Mutations in a minibinder designed against a DUF3833 domain

The target was a DUF3833 domain-containing protein from Vibrionaceae: MYIPRTHINNSNQKMHMPLYWLLMIWMVLLLNGCTTSIDDYQNAEPKFDLFKFFDGKTQAWGMVQDYKGQQIRRFDVKLNGVISGNQLVLTEDFVFDDSQTQQRIWTITKQPDGHYLGTADDVIGEAVGYEKGNALNWLYVLAMDVNGSTYHINFDDWMFYQNNNQLFNIAKMKKWGFTVGTVTLFFQK

The starting minibinder had this sequence: RRRRRRRRVRLELESDDGEEYDIDAVKDEDGNVDVKIKQEDGSESEVRATPNDDGDYDVETTPDDDDDEITNTIALYVAIVVFGFFDEEEEDD

Modelled complex:
């Protein structure tokens, strides 16, 4: 009678299985903790409303850092937003630390589900924006001139609503999956 | 007047997937960029980026690190972004 008892009731085998599963769960949690998504902010307060914040005049101050974190440029922005229906036209007038100026005009359309599509002259295709809680994430591609050549730079652009008058903006510039630099802005309404 | 300057940079890159690369790169006076890439597993690659007539770079890996898309991409990043986009020409403000 060889079958049932000694092969089935090895209690050492049962004692090892819970630990094995706990270790696997722990490892999965570590692997998933490396990035942020817009869904992480869905319950964050205060709730951001892109159109409401940029309706009318806003001012911003910003800087560009390179891949090493060194500041390479500073700028001021005067913004004016005009809402018509589901569309916001946002004019940005930049003044850089070398006194150069630039204007960008965003045309931003709010979709029925609440996400945003944006276009501008230096944007390739459309910018896509998702807003949850106090956060907005934009993904877009800019055409940028560098030493007479044009490069397409991917922006992973985040806005964090502070209050009715103040907004933080932090964008990573990426090329080929590597960080080219970072743009940081503070908006004051 | 001709500038006879080699520029050298050492940096660490992290990809979006979290892979880390140790980079040692030299740009010579002709604009050629030699990039030594060390990966986390200790493997090493050398990639040479040579300016071409189109305003881009031709890349060549030496010797036996199979033409790897990531190491060629790193060399282009170094040549274009590190030495080109953030190029600190020796013209003072």
């Amino acid at each position: 009678m060889y079958i049932p008892r000694t092969h089935i009731n090895n209690s050492n085998q049962k004692m090892h299985m819970p630990l094995y599963w706990l270790l696997m769960i722990w490892m999965v949690l570590l692997l998933n903790g490396c990035t942020t998504s817009i869904d992480d902010y869905q319950n964050a307060e205060p709730k951001f409303d892109l159109f409401k914040f940029f309706d009318g005049k806003t001012q911003a101050w910003g800087m560009v850092q390179d891949y090493k974190g060194q500041q390479i440029r500073r700028f001021d922005v005067k913004l004016n937003g005009v809402i018509s229906g589901n569309q916001l036209v946002l004019t940005e007038d930049f003044v850089f630390d070398d006194s150069q100026t630039q204007q960008r005009i965003w045309t931003i359309t709010k979709q029925p589900d609440g996400h945003y599509l944006g276009t501008a002259d230096d944007v390739i295709g459309e910018a896509v924006g998702y807003e949850k809680g106090n956060a907005l994430n934009w993904l877009y591609v800019l055409a940028m001139d560098v030493n007479g050549s044009t490069y397409h730079i991917n922006f992973d652009d985040w806005m964090f609503y502070q209050n009715n008058n103040q907004l933080f903006n932090i964008a990573k510039m990426k090329k080929w999956g590597f960080t080219v630099g970072t743009v940081t802005l503070f908006f004051q309404k | 007047r001709r500038r006879r300057r080699r520029r050298r940079v050492r940096l660490e890159l992290e990809s979006d997937d979290g892979e880390e690369y140790d980079i040692d790169a030299v740009k010579d006076e002709d604009g050629n960029v030699d990039v030594k890439i060390k990966q986390e597993d200790g493997s090493e690659s050398e990639v040479r980026a040579t300016p071409n007539d189109d305003g881009d770079y031709d890349v060549e890996t030496t010797p036996d690190d199979d033409d790897d898309e990531i190491t060629n991409t790193i060399a282009l990043y170094v040549a274009i972004v590190v030495f080109g986009f953030f190029d600190e020409e020796e013209e003072d403000d």

All structures and effects described here were predicted, and none was measured.

Trial 1 introduced Asp16→Asn, Tyr77→Phe and Phe86→Tyr into the binder, and predicted binding was much stronger. Loop residue 16 gave up a salt bridge with target Lys174 but gained hydrogen bonds to Thr179 and the Gly177 backbone. In the binder's helix, Phe77 lost the tyrosine's bond to the Thr179 backbone while extending its packing from target Trp176 and Phe178 to Tyr67 and Val180. Tyr86 added a hydrogen bond to the target's Val180 backbone. Their separate contributions were unresolved. This design became the template, the running best on which further mutations were made.

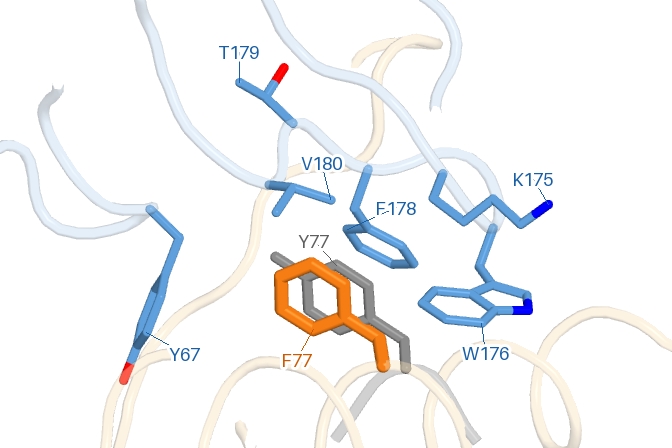
Tyr77→Phe near target Tyr67, Trp176, Phe178 and Val180, with the old side chain gray, the new one orange and target residues blue. Each close-up shows one of several predicted models, with close polar atoms joined by dashes; the text follows the consensus of the predictions, so the two can differ.

In trial 2, Asn16→Met, Thr73→Met and Tyr86→Val ranked far worse, leaving no reliable model of the complex. Methionine could not reproduce the side-chain hydrogen bonds of Asn16, and valine lacked the reach and hydroxyl of Tyr86. The longer residue at helix position 73 may also have crowded target Trp176.

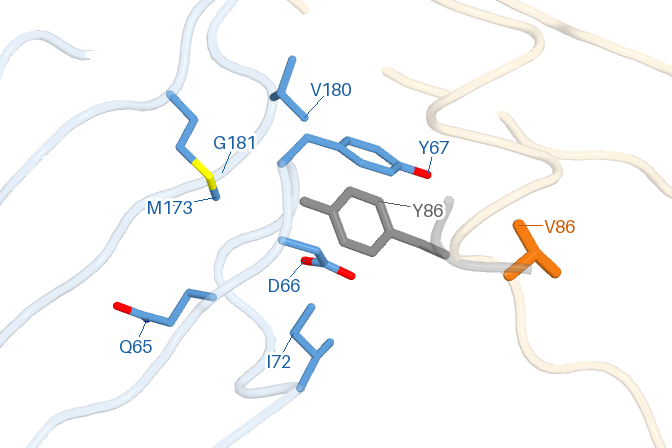
Tyr86→Val, overlaid on the template pose, near target Asp66, Tyr67, Ile72 and Val180.

Trial 3 paired Phe77→Met with Tyr86→Leu and was predicted to be severely damaging. The binder could not be placed with confidence. Both replacements were hydrophobic, but they removed rings that had lain against target Tyr67 and Val180, suggesting that hydrophobicity alone was insufficient.

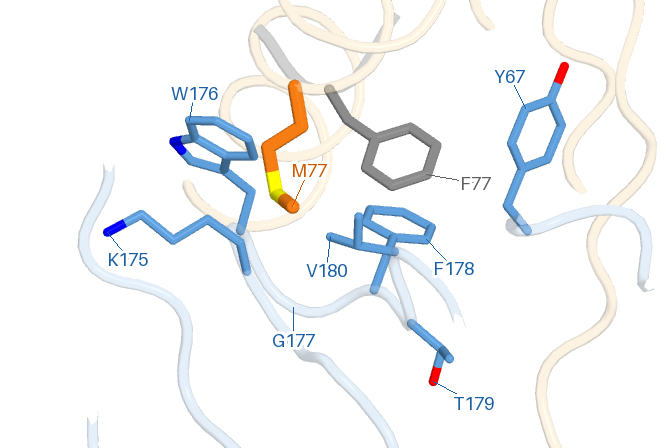
Phe77→Met, overlaid on the template pose, near target Tyr67, Trp176, Phe178 and Val180.

With Phe85→Leu and Tyr86→Gln, trial 4 was far less likely to bind, by the model, and its position was uncertain. Phe85, in the helix, had covered target Val146, Tyr151, Ile153 and Val180. Glutamine at 86 could still form hydrogen bonds but probably replaced the ring's packing poorly.

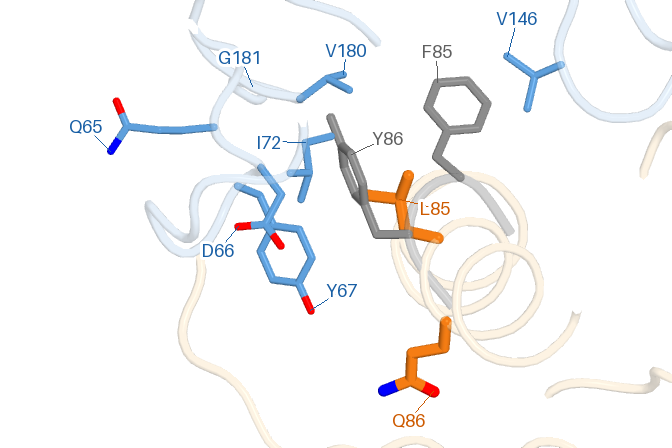
Phe85→Leu and Tyr86→Gln, overlaid on the template pose, near target Tyr67, Ile72, Val146 and Val180.

The predicted effect of Leu11→Ile, Tyr21→Ala and Val81→Ile in trial 5 was strongly negative. No dependable complex emerged. Strand residues Leu11 and Tyr21 had touched target Tyr67 and Phe178, respectively, and helical Val81 had met Trp176 and Val180. Alanine may have left a gap, or isoleucine fitted badly.

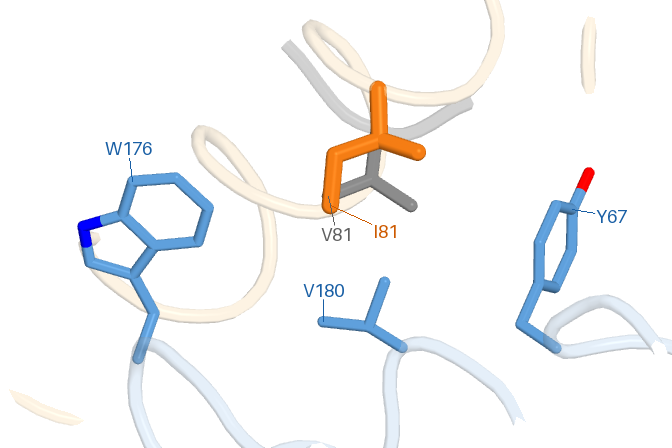
Val81→Ile, overlaid on the template pose, near target Tyr67, Trp176 and Val180.

Trial 6, Leu11→Met with Phe85→Met, was predicted to be tolerated, ranking about level with the template, which was retained. Met11 still met target Tyr67. Met85 kept Val146 and Ile153 but lost Tyr151 and Val180, so a ring at binder position 85 appeared dispensable.

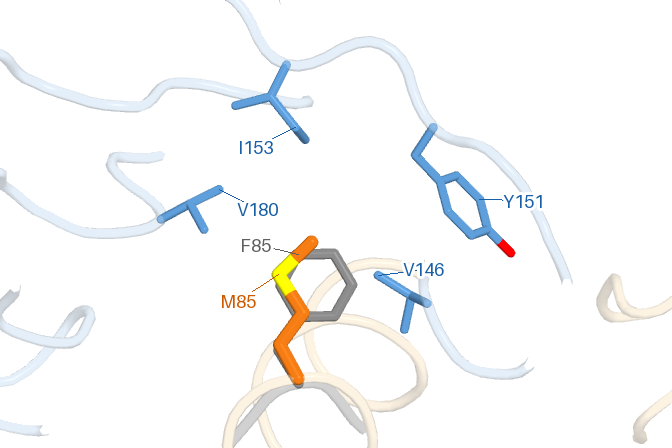
Phe85→Met near target Val146, Tyr151, Ile153 and Val180.

Ser15→Tyr, Phe77→Leu and Phe85→Val made predicted binding much weaker in trial 7, with no trustworthy binding geometry. Tyrosine added bulk where the small strand residue Ser15 had adjoined target Phe178, while the helix mutations shrank its hydrophobic face. Crowding, lost packing or both could have been responsible.

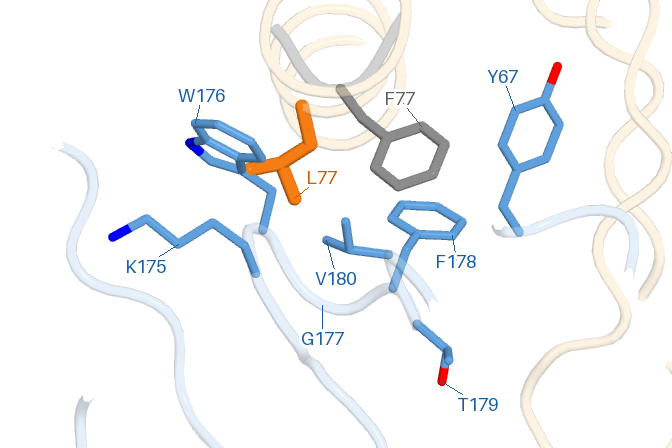
Phe77→Leu, overlaid on the template pose, near target Tyr67, Trp176, Phe178 and Val180.

Trial 8 combined Leu13→Gln and Tyr21→His and ranked far worse. The arrangement of the chains was unresolved. Both strand residues had rested on target Phe178, and Leu13 also on Tyr67; more polar replacements probably suited these aromatic surfaces poorly.

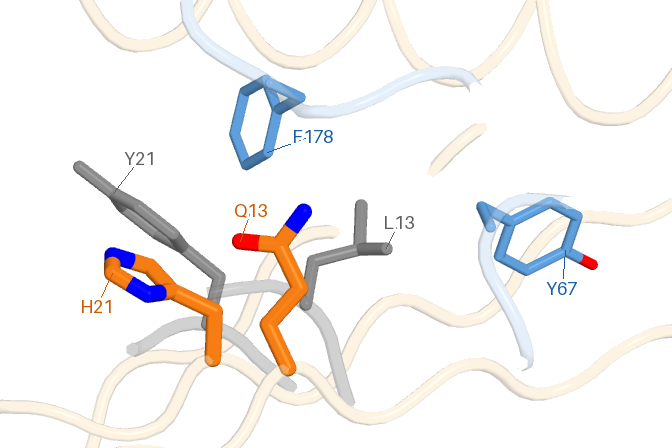
Leu13→Gln and Tyr21→His, overlaid on the template pose, near target Tyr67 and Phe178.

In trial 9, Asn16→Asp and Phe85→Trp had a negative predicted effect. Trp85 reached the same target residues as phenylalanine. Asp16 kept its main-chain bond to target Gly177 and a bond to Thr179, but lost the additional bonds to their backbones. This suggested a role for the asparagine amide, which can donate hydrogen bonds as a carboxylate cannot, although tryptophan's bulk may have contributed.

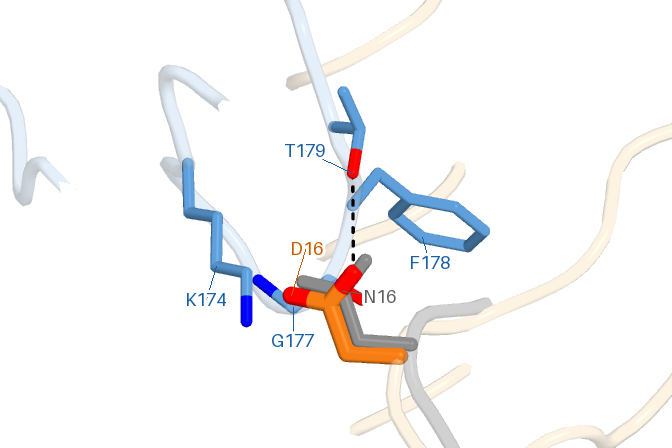
Asn16→Asp near target Lys174, Gly177, Phe178 and Thr179.

Leu11→Tyr and Glu14→Trp, in trial 10, were predicted to be highly damaging and gave no credible complex. Leu11 had lain against target Tyr67, whereas its strand neighbour Glu14 only grazed Phe178. The large rings may have been hard to accommodate, but the earlier contacts did not establish why.

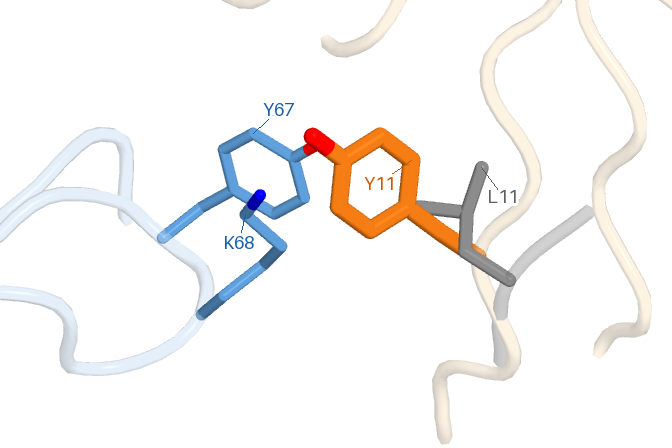
Leu11→Tyr, overlaid on the template pose, near target Tyr67 and Lys68.

Trial 11 tested Asn16→Leu with Phe77→Gln, and the model judged binding far less likely. No placement was convincing. The mutations seemed mismatched at both sites, putting a hydrocarbon where Asn16 had bonded to target Gly177 and Thr179, and a polar amide among the target's aromatic rings.

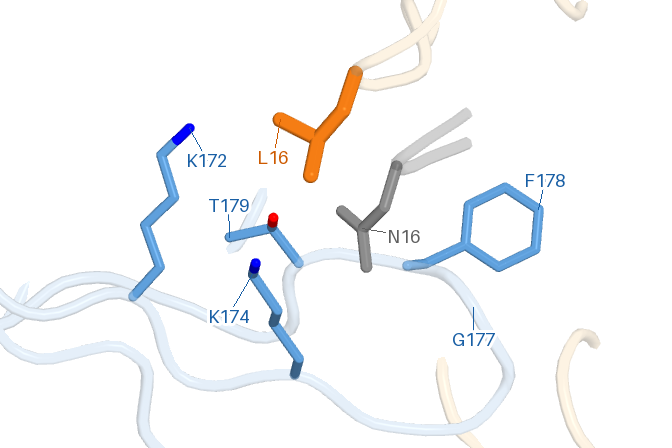
Asn16→Leu, overlaid on the template pose, near target Lys174, Gly177, Phe178 and Thr179.

For Tyr21→Phe and Tyr86→Phe in trial 12, predicted binding was weaker. Both rings kept their packing partners, and binder Phe77 gained contact with target Thr179. The hydrogen bond from position 86 to the target's Val180 backbone disappeared, a plausible cause, though the hydroxyl at 21 was removed too.

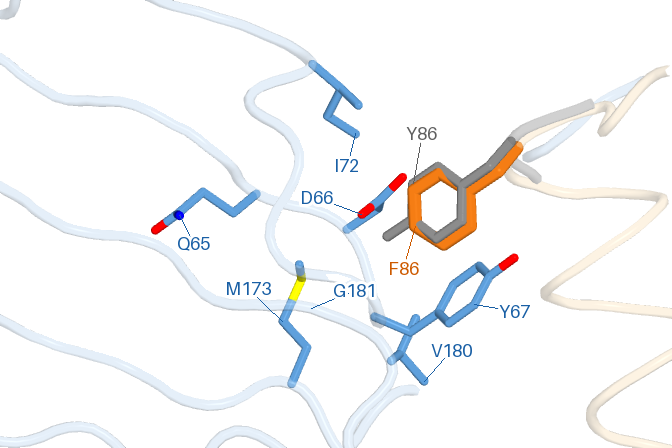
Tyr86→Phe near target Asp66, Tyr67, Ile72 and Val180.

Trial 13 brought together Ile74→Gln, Phe85→Met and Tyr86→Lys, which ranked much worse and could not be positioned reliably. Since Met85 had been tolerated in trial 6, suspicion fell on the polar glutamine, replacing a helix contact with target Phe178, and the charged lysine, replacing the ring beside target Ile72 and Val180.

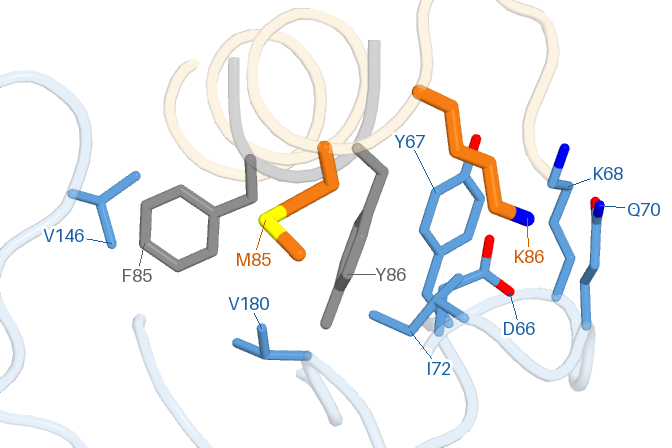
Phe85→Met and Tyr86→Lys, overlaid on the template pose, near target Asp66, Tyr67, Ile72, Val146 and Val180.

Phe77→Met, Ile80→Ala and Tyr86→Arg had a strongly negative predicted effect in trial 14. The binding mode was again undefined. Besides removing the rings at 77 and 86, these mutations cut back a helix residue that had met target Tyr151 and Trp176, probably leaving too little hydrophobic surface.

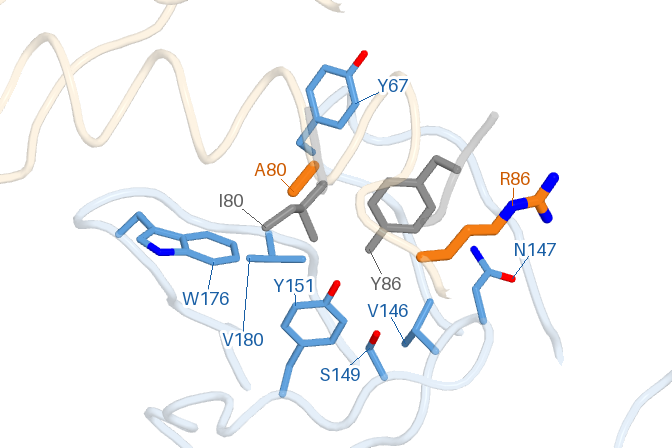
Ile80→Ala and Tyr86→Arg, overlaid on the template pose, near target Tyr67, Tyr151, Trp176 and Val180.

In trial 15, Ser15→Asn and Ile80→Val were predicted to be advantageous, and the variant became the template. Asn15 still touched target Phe178, and Val80 still met Tyr151 and Trp176. Valine apparently sufficed there, but the unchanged partners did not explain the gain.

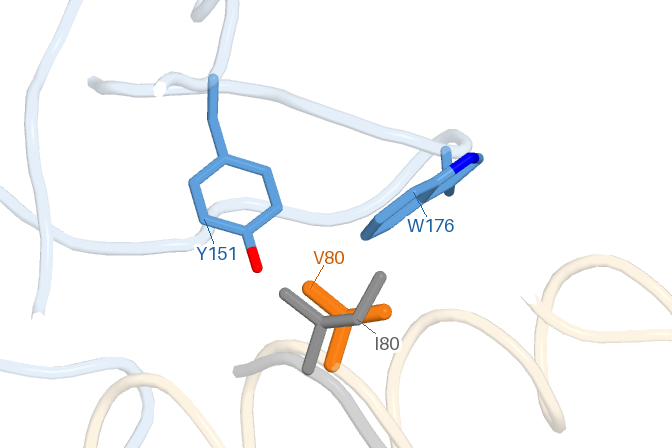
Ile80→Val near target Tyr151 and Trp176.

Trial 16, comprising Glu14→Gln, Phe85→Leu and Glu88→Asp, ranked worse than this new template. Position 14 remained marginal to the interface. Loop residue 88 left the like-charged target Asp66 and brushed Asn147, while Leu85 met Asp66 and Tyr67 instead of the patch around Val146. This exchange of partners suggested a less favorable placement of the helix end.

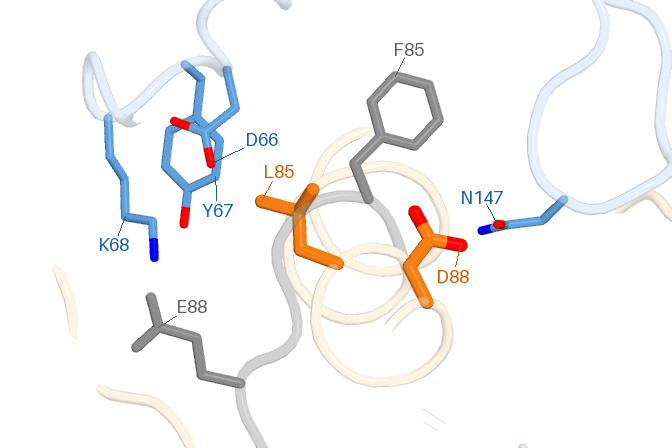
Phe85→Leu and Glu88→Asp, with the old binder overlaid on the new pose, near target Asp66, Tyr67, Lys68 and Asn147.

Ile74→Val and Phe85→Leu strengthened predicted binding in trial 17 and were carried forward. Val74 retained target Phe178, Leu85 retained only Val146, and binder Val81 lost Trp176. The reduced contacts offered no clear explanation, but the contrast with trial 16 showed that the outcome with Leu85 depended on its accompanying mutations.

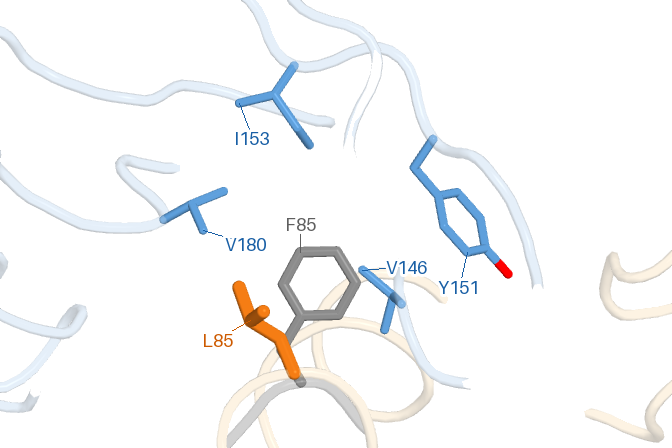
Phe85→Leu near target Val146, Tyr151, Ile153 and Val180.

Trial 18 restored two starting residues through Asn16→Asp and Tyr86→Phe, and ranked far worse. Asp16 lost the additional backbone bonds, as in trial 9, along with packing against target Gly177 and Phe178. Phe86 made no persistent target contact. Together, the amide and hydroxyl appeared to help anchor the binder.

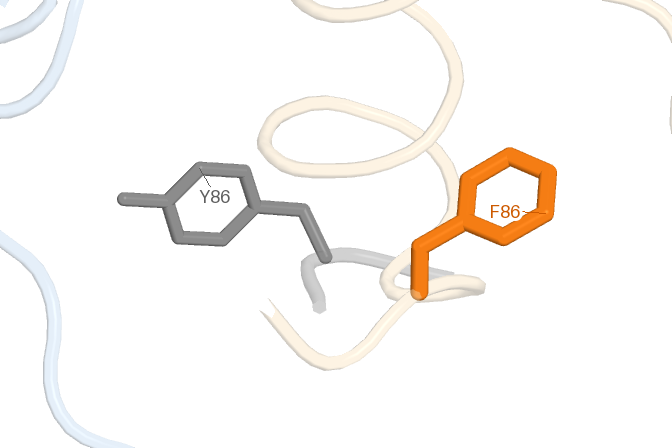
Tyr86→Phe, with the old binder overlaid on the new pose and no target residue close enough to be drawn.

The best design overall came from trial 17 and ranked far better than the start, with a confidently predicted interface. It carried Ser15→Asn, Asp16→Asn, Ile74→Val, Tyr77→Phe, Ile80→Val, Phe85→Leu and Phe86→Tyr.

Its sequence was: RRRRRRRRVRLELENNDGEEYDIDAVKDEDGNVDVKIKQEDGSESEVRATPNDDGDYDVETTPDDDDDEITNTVALFVAVVVFGLYDEEEEDD

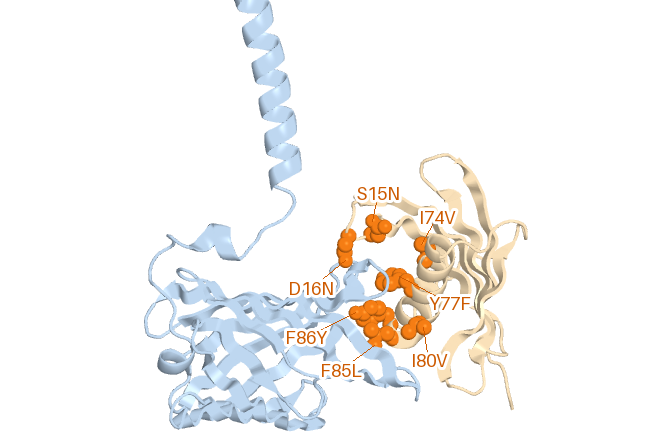
The whole final complex, with the target pale blue, the binder pale orange and side chains that differ from the start as orange spheres.

For this target, the predictions favored a hydrophobic face flanked by specific hydrogen bonds. On the binder, this meant an amide at 16 for target Gly177 and Thr179, phenylalanine at 77 among Tyr67, Phe178 and Val180, and tyrosine at 86, combining ring packing with a bond to the Val180 backbone. Binder Leu13 and Tyr21 covered target Phe178, valines sufficed at 74 and 80, and position 85 accepted leucine or methionine in some combinations. The predictions disfavored combinations that replaced Asn16 or Tyr86, removed the ring at 77, made 13 or 74 polar, or put large rings at 11, 14 or 15. Because mutations were always made together, each positional preference remained an inference.